The target is an antitoxin Xre/MbcA/ParS-like toxin-binding domain-containing protein from Azospirillum.

Target sequence: MGDEMTPDEFLPPDARARFDRIRATAREVFGDDYKARYFLVRPHPQLESRRPMALLLTEGDEGVRRVQDILRSHRTAAKG

Starting minibinder sequence: DNIDVDAMTAAEVADHFIRRLDGLIDLAKRRGLGQSLVQFVENIRREVERLKRSDLSARQIYRVMAYVVRFAGLEVEERIRAQ

Predicted complex (target, then binder):
């Protein structure tokens, strides 16, 4: 029982659906589920130091769009 | 806020988290921060209640829940600051 619980485990249904979609995209972008989850729970400069998960929780589909835009920029930068 | 888990019982750690979460729920409701945020914090509170009734030690409850409780507090505070 050393497993720390994470905020995504407590998301209400609509926010969880948004989180699951973004996590899948982030996993593809970063190539690693750990890196994807780290991205979602840590403050991000392009989100005014807000956490991507917080936007998915509180801003609905607009939150999804903002986080997707950031992930798209990571995909572009990684490919050159 | 830091608590001294080594000086606390499992019930005391759980009750500490529950009191904090109750404060956050009340604040989120009064400030109109949104039903999703309220439900999020209520889900966390429900899990702490479940762990309080379990056989987990104080240290185990803290390890499992501390980050999520802190995350909830930071988000409520950030939403209030944005108002």

All structures and outcomes described here are computed predictions, not experimental measurements.

Taking the starting design as the template, or running best, what happens with R63L+V64A in the binder's helix 3?

Result: The variant ranks far worse. Binder V64 lies against target M5 and shares a backbone hydrogen bond with it, whereas A64 keeps no steady contact. The binder also docks differently, so position 63 moves from brushing target E4 to grazing target F10, L11 and L57. Alanine can make the same backbone bond, so its loss probably reflects the changed docking, which either mutation could cause.

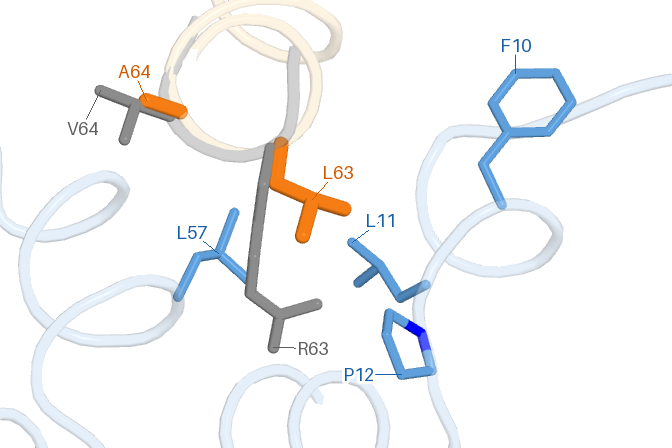
R63L+V64A near target F10, L11, P12 and L57, with the old binder laid onto the new pose, old side chains gray, new ones orange and target residues blue. Each close-up shows one of several predicted models, with close polar atoms joined by dashes; only those that persist from model to model count as bonds in the text.

How does the binder fare with L37M+Q60F, in helices 2 and 3?

Result: It scores far below the template, and no reliable docking is found. Binder L37 only skims target L57, and binder Q60 has no lasting target partner, so the contacts do not explain the size of the drop.

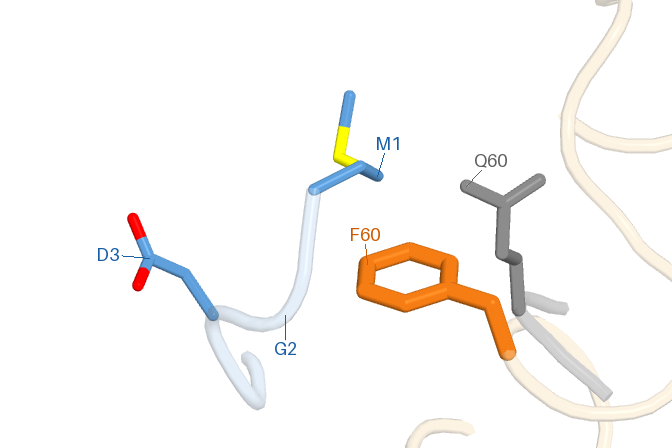
Q60F near target M1, G2 and D3, overlaid on the template's pose.

What comes of R45K+R63E, which keeps a positive charge in helix 2 and reverses one in helix 3?

Result: The pair is expected to reduce affinity greatly, and the binder's placement becomes uncertain. Binder R45 has no steady target contact, but R63 lies near target E4. A glutamate there may be repelled by the target's acidic N-terminal stretch, although this round does not separate the mutations.

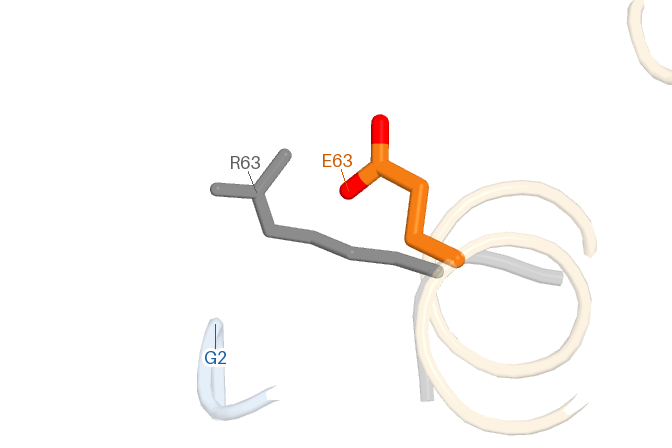
R63E near target G2, overlaid on the template's pose.

What if helix 2 carries I44M+E47W?

Result: This design is predicted to bind much more weakly, with no dependable model of the complex. In the template, binder I44 and E47 both rest on target F10, and E47 also meets target M5. The longer methionine, the bulky tryptophan or both may crowd the space around the target's ring.

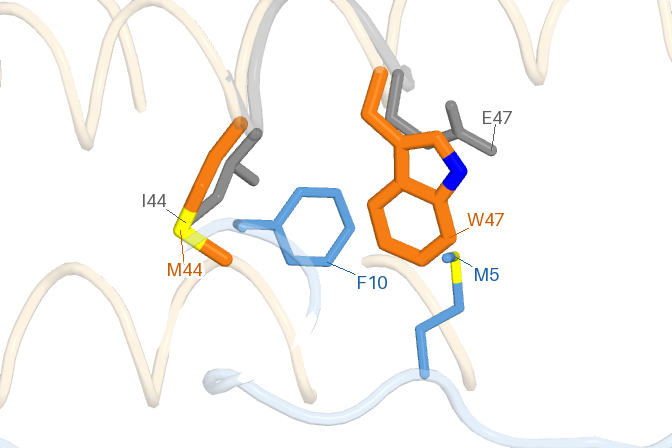
I44M+E47W beside target M5 and F10, overlaid on the template's pose.

How does S36A+I44V, also in helix 2, compare?

Result: It ranks better and becomes the template. Binder S36 only brushes target P12 and L57, while A36 settles against that leucine, plausibly because a methyl group suits a hydrophobic neighbor better than a hydroxyl does. Binder V44 is shorter than isoleucine but still reaches target F10. Either mutation, or both, could supply the gain.

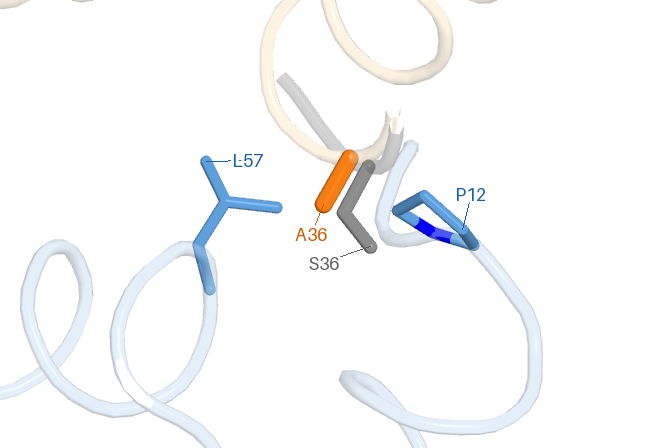
S36A beside target P12 and L57.

What is the effect of Q39M+Y67L, in helices 2 and 3?

Result: The variant scores below the template. Binder M39 rests on target P12 just as glutamine does. Binder Y67 spans target E4 and P7, but L67 keeps only the contact with E4. Aromatic rings pack well against proline, so losing target P7 is a plausible cost.

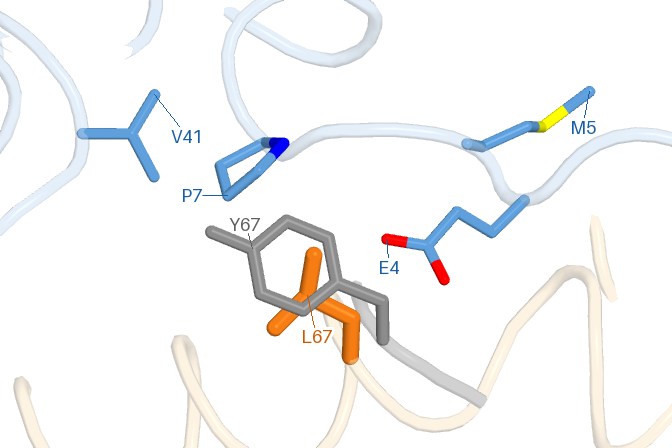
Y67L with target E4, M5, P7 and V41.

Where does V64K+E75L, in helix 3, leave the design?

Result: It is predicted to bind more tightly, and both mutations join S36A+I44V in the template. Binder K64 gives up valine's packing against target M5 but retains the backbone hydrogen bond. Binder L75 covers target A54, as glutamate did, and a nonpolar side chain probably suits that methyl group better. Elsewhere, binder M65, F71 and E78 gain packing against target M5, V41 and R50, respectively. The credit belongs to the pair.

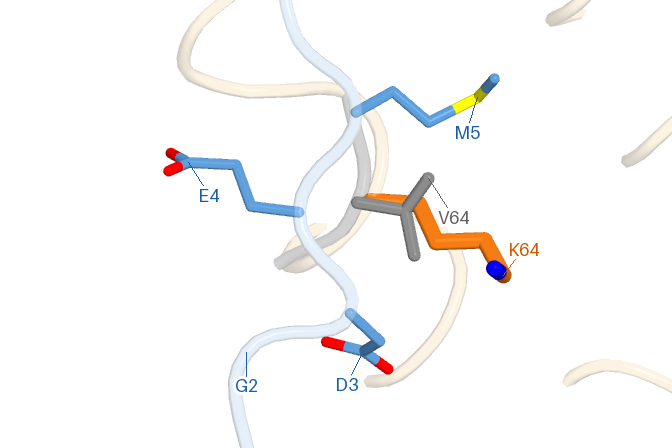
V64K alongside target G2, D3, E4 and M5.

What follows from L37E+E47D in helix 2?

Result: A large reduction in affinity is expected. Binder L37 lightly touches target L57 and T58, and E37 presses against that threonine, bringing a charge near a hydrophobic patch. The shorter binder D47 keeps target F10 but loses M5. Helix 3 also suffers: binder F71 leaves target V41, while target R50 loses its salt bridge to binder E78 and its packing with binder A82. The effect seems to spread across the interface.

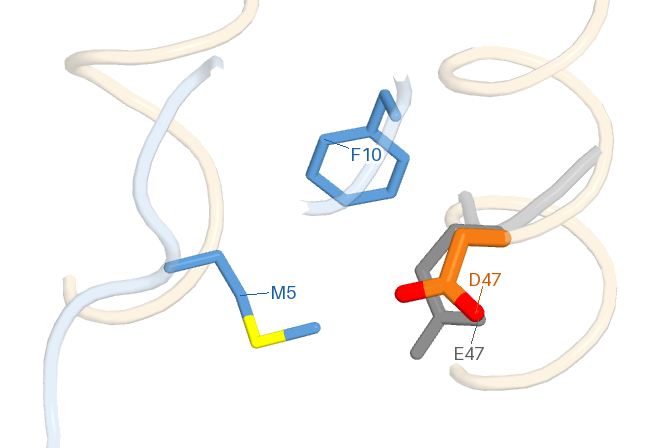
E47D beside target M5 and F10.

How does helix 3 respond to F71I+L74E?

Result: The design ranks worse. Binder F71 reaches target P7, V41, R51 and M53, whereas the smaller, branched I71 touches only P7. Binder E74 replaces leucine's packing against target R51 with a salt bridge. Binder E78 and R79 gain packing with target R51 and T58, respectively, but E78 loses its bridge to target R50. The new contacts apparently fail to make up for those lost.

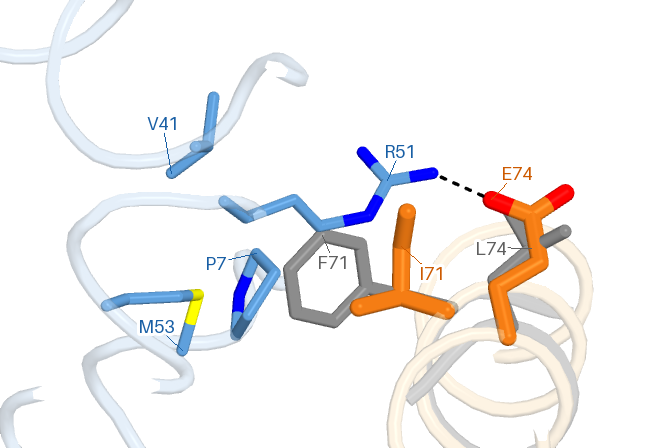
F71I+L74E among target P7, V41, R51 and M53.

What happens with H16Y+F40K, in helices 1 and 2?

Result: Predicted binding is far weaker, and the binder cannot be placed with confidence. Binder H16 makes no steady target contact, but F40 nestles among target P7, F10, L11 and L57. Burying a charged lysine in that nonpolar cluster is the likelier cause.

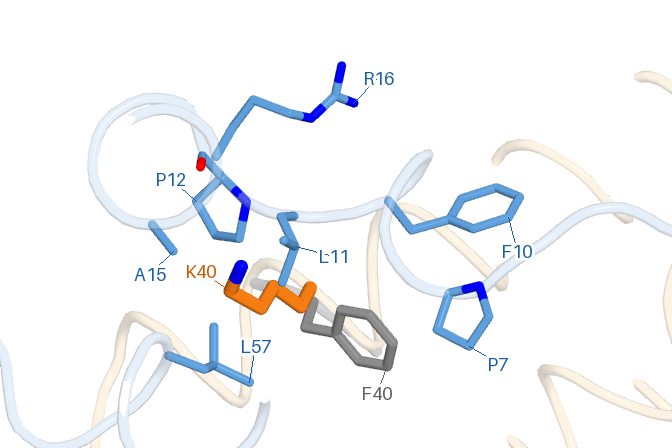
F40K near target P7, F10, L11, P12, A15, R16 and L57, overlaid on the template's pose.

What about V44Y+L75W, which adds aromatic rings to helices 2 and 3?

Result: This variant scores far below the template and yields no trustworthy binding geometry. Binder V44 sits against target F10, and binder L75 against target A54. Since modest side chains already bridge these gaps, either large ring could push the surfaces apart.

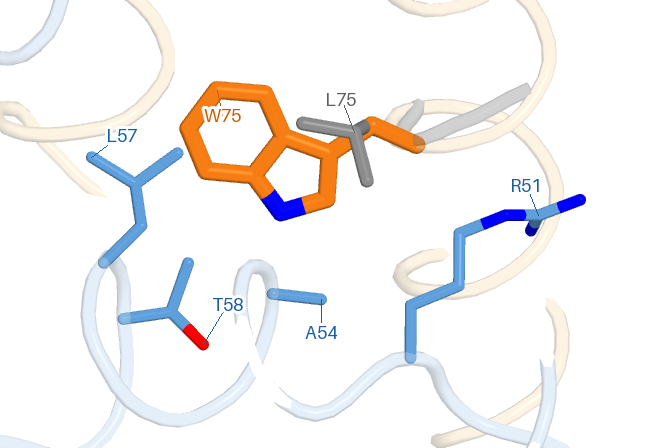
L75W near target R51, A54, L57 and T58, overlaid on the template's pose.

How does F40S+E78R, in the same helices, turn out?

Result: It ranks far worse, with the docking left unresolved. Serine removes the binder ring that fills the cluster around target F10. Binder E78 forms salt bridges with target R50 and R51 and a hydrogen bond to the latter's backbone, so arginine would face like charges. Either mutation could plausibly account for the drop.

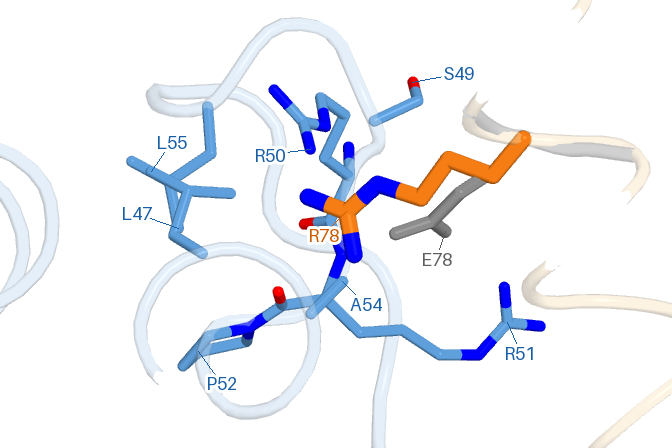
E78R near target S49, R50, R51 and A54, overlaid on the template's pose.

What does R59D+L74E do by making helix 3 more acidic?

Result: The design scores about level with the template, which is kept. Binder position 59 has no steady target partner with either residue. Binder E74 maintains the packing against target R51 and adds a salt bridge, perhaps worth little because water competes for both charges. L74E appears tolerated here, which points to F71I as the likelier liability in the earlier round with F71I+L74E.

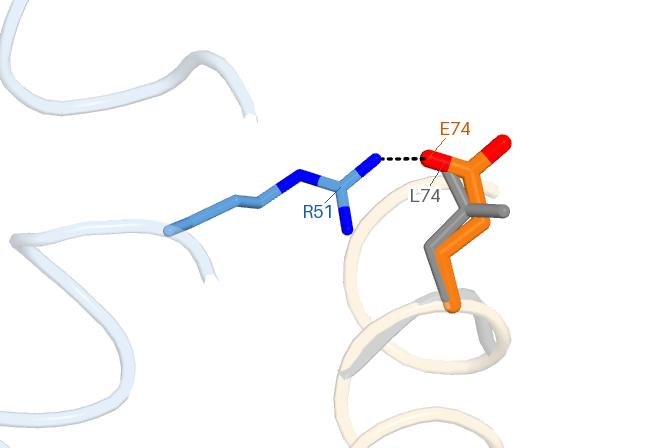
L74E beside target R51.

What if helix 3 carries Y67K+F71M?

Result: Expected affinity is essentially unchanged, and the template stays. Binder K67 loses target P7 but adds a salt bridge to its packing against target E4. Binder M71 loses target V41 yet retains P7, R51 and M53. Flexible methionine seems to mimic phenylalanine's reach better than isoleucine does, although opposing effects of the two mutations could also cancel.

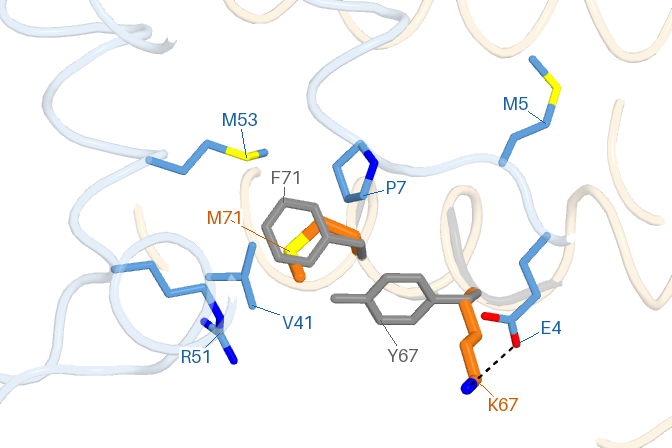
Y67K+F71M among target E4, M5, P7, V41, R51 and M53.

How does the binder fare with N43S+E47D in helix 2?

Result: It is predicted to bind far more weakly, and no convincing complex emerges. Binder N43 lies against target F10 and hydrogen-bonds to its backbone, while binder E47 touches target M5 and F10. Shorter side chains may not span those distances. Both rounds containing E47D fall sharply, though neither tests it alone.

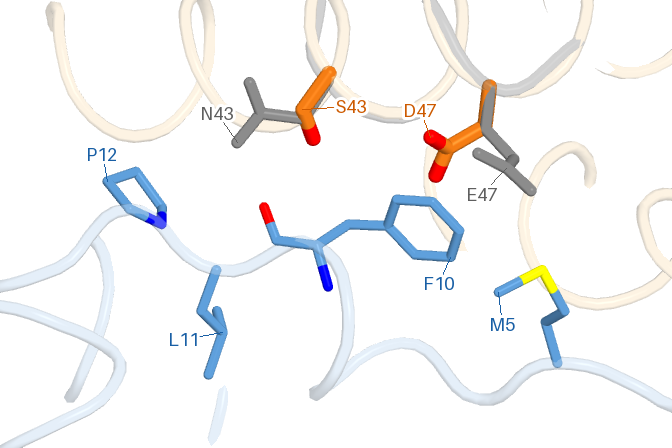
N43S+E47D near target M5, F10, L11 and P12, overlaid on the template's pose.

What is the effect of N43M+M65D, in helices 2 and 3?

Result: The pair is expected to reduce affinity. Binder M43 contacts target F10 and L11, but its side chain cannot donate asparagine's hydrogen bond. Binder M65 covers target M5 and F10, whereas the charged D65 merely skims M5. Although binder L51 now reaches target M5, binder Q39 loses target P12 and binder V68 loses target T6 and P7, suggesting a looser fit along this segment.

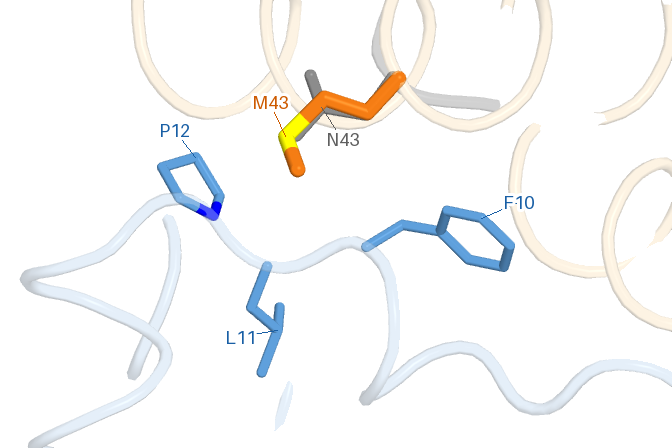
N43M beside target F10, L11 and P12.

Where does Y67L+E78N, in helix 3, place the design?

Result: It scores below the template. Binder L67 again loses target P7, and now hardly reaches E4. Neutral binder N78 only grazes target R51, giving up glutamate's salt bridges and backbone hydrogen bond, and binder A82 loses target R50. The missing charge pairing may matter, but Y67L could contribute as well.

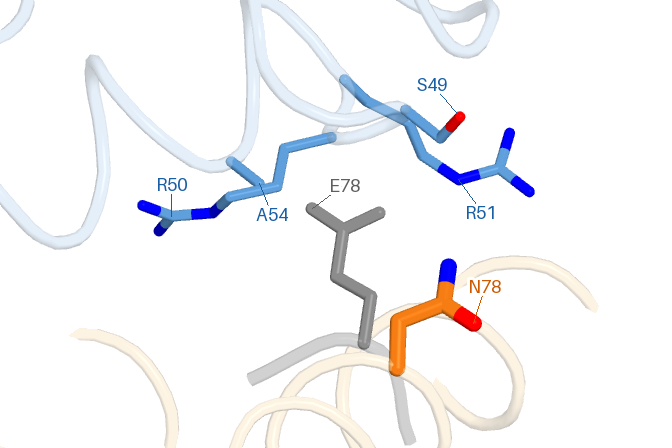
E78N beside target S49, R50, R51 and A54.

The best design overall carries S36A+I44V+V64K+E75L. It ranks far better than the start, and its interface is predicted with confidence.

Final sequence: DNIDVDAMTAAEVADHFIRRLDGLIDLAKRRGLGQALVQFVENVRREVERLKRSDLSARQIYRKMAYVVRFAGLLVEERIRAQ

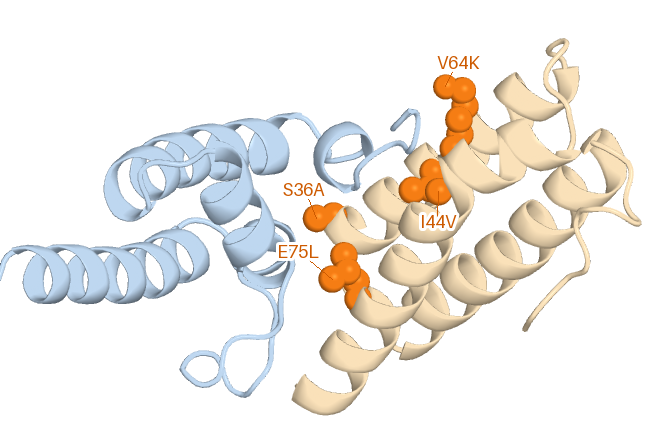
The whole final complex, with the target pale blue, the binder pale orange and side chains that differ from the start as orange spheres.

Because the mutations come in pairs, preferences at single positions remain inferences. In binder helix 2, the predictions favor a large hydrophobic F40 against target P7, F10, L11 and L57, flanked by compact, nonpolar A36 and V44. They also favor binder N43 for its hydrogen bond to the backbone of target F10, and binder E47 for its reach to target M5.

In helix 3, the favored arrangement bonds the backbone of binder K64 to target M5 and lays nonpolar binder M65 and V68 over target M5 and F10. Binder Y67 and F71 cover target P7, with lysine and methionine together a comparable alternative. Hydrophobic binder L75 meets target A54, and acidic binder E78 pairs with target R50 and R51, while at the other end basic binder R63 pairs with target D3.

The predictions argue against charged or small polar residues at binder position 40, acids at 37, 63 or 65, bulky rings at 44, 47 or 75, shorter side chains at 43 or 47, branched aliphatic ones at 67 or 71, and loss of the negative charge at 78. They favor a close, uncrowded hydrophobic fit with complementary charges at each end.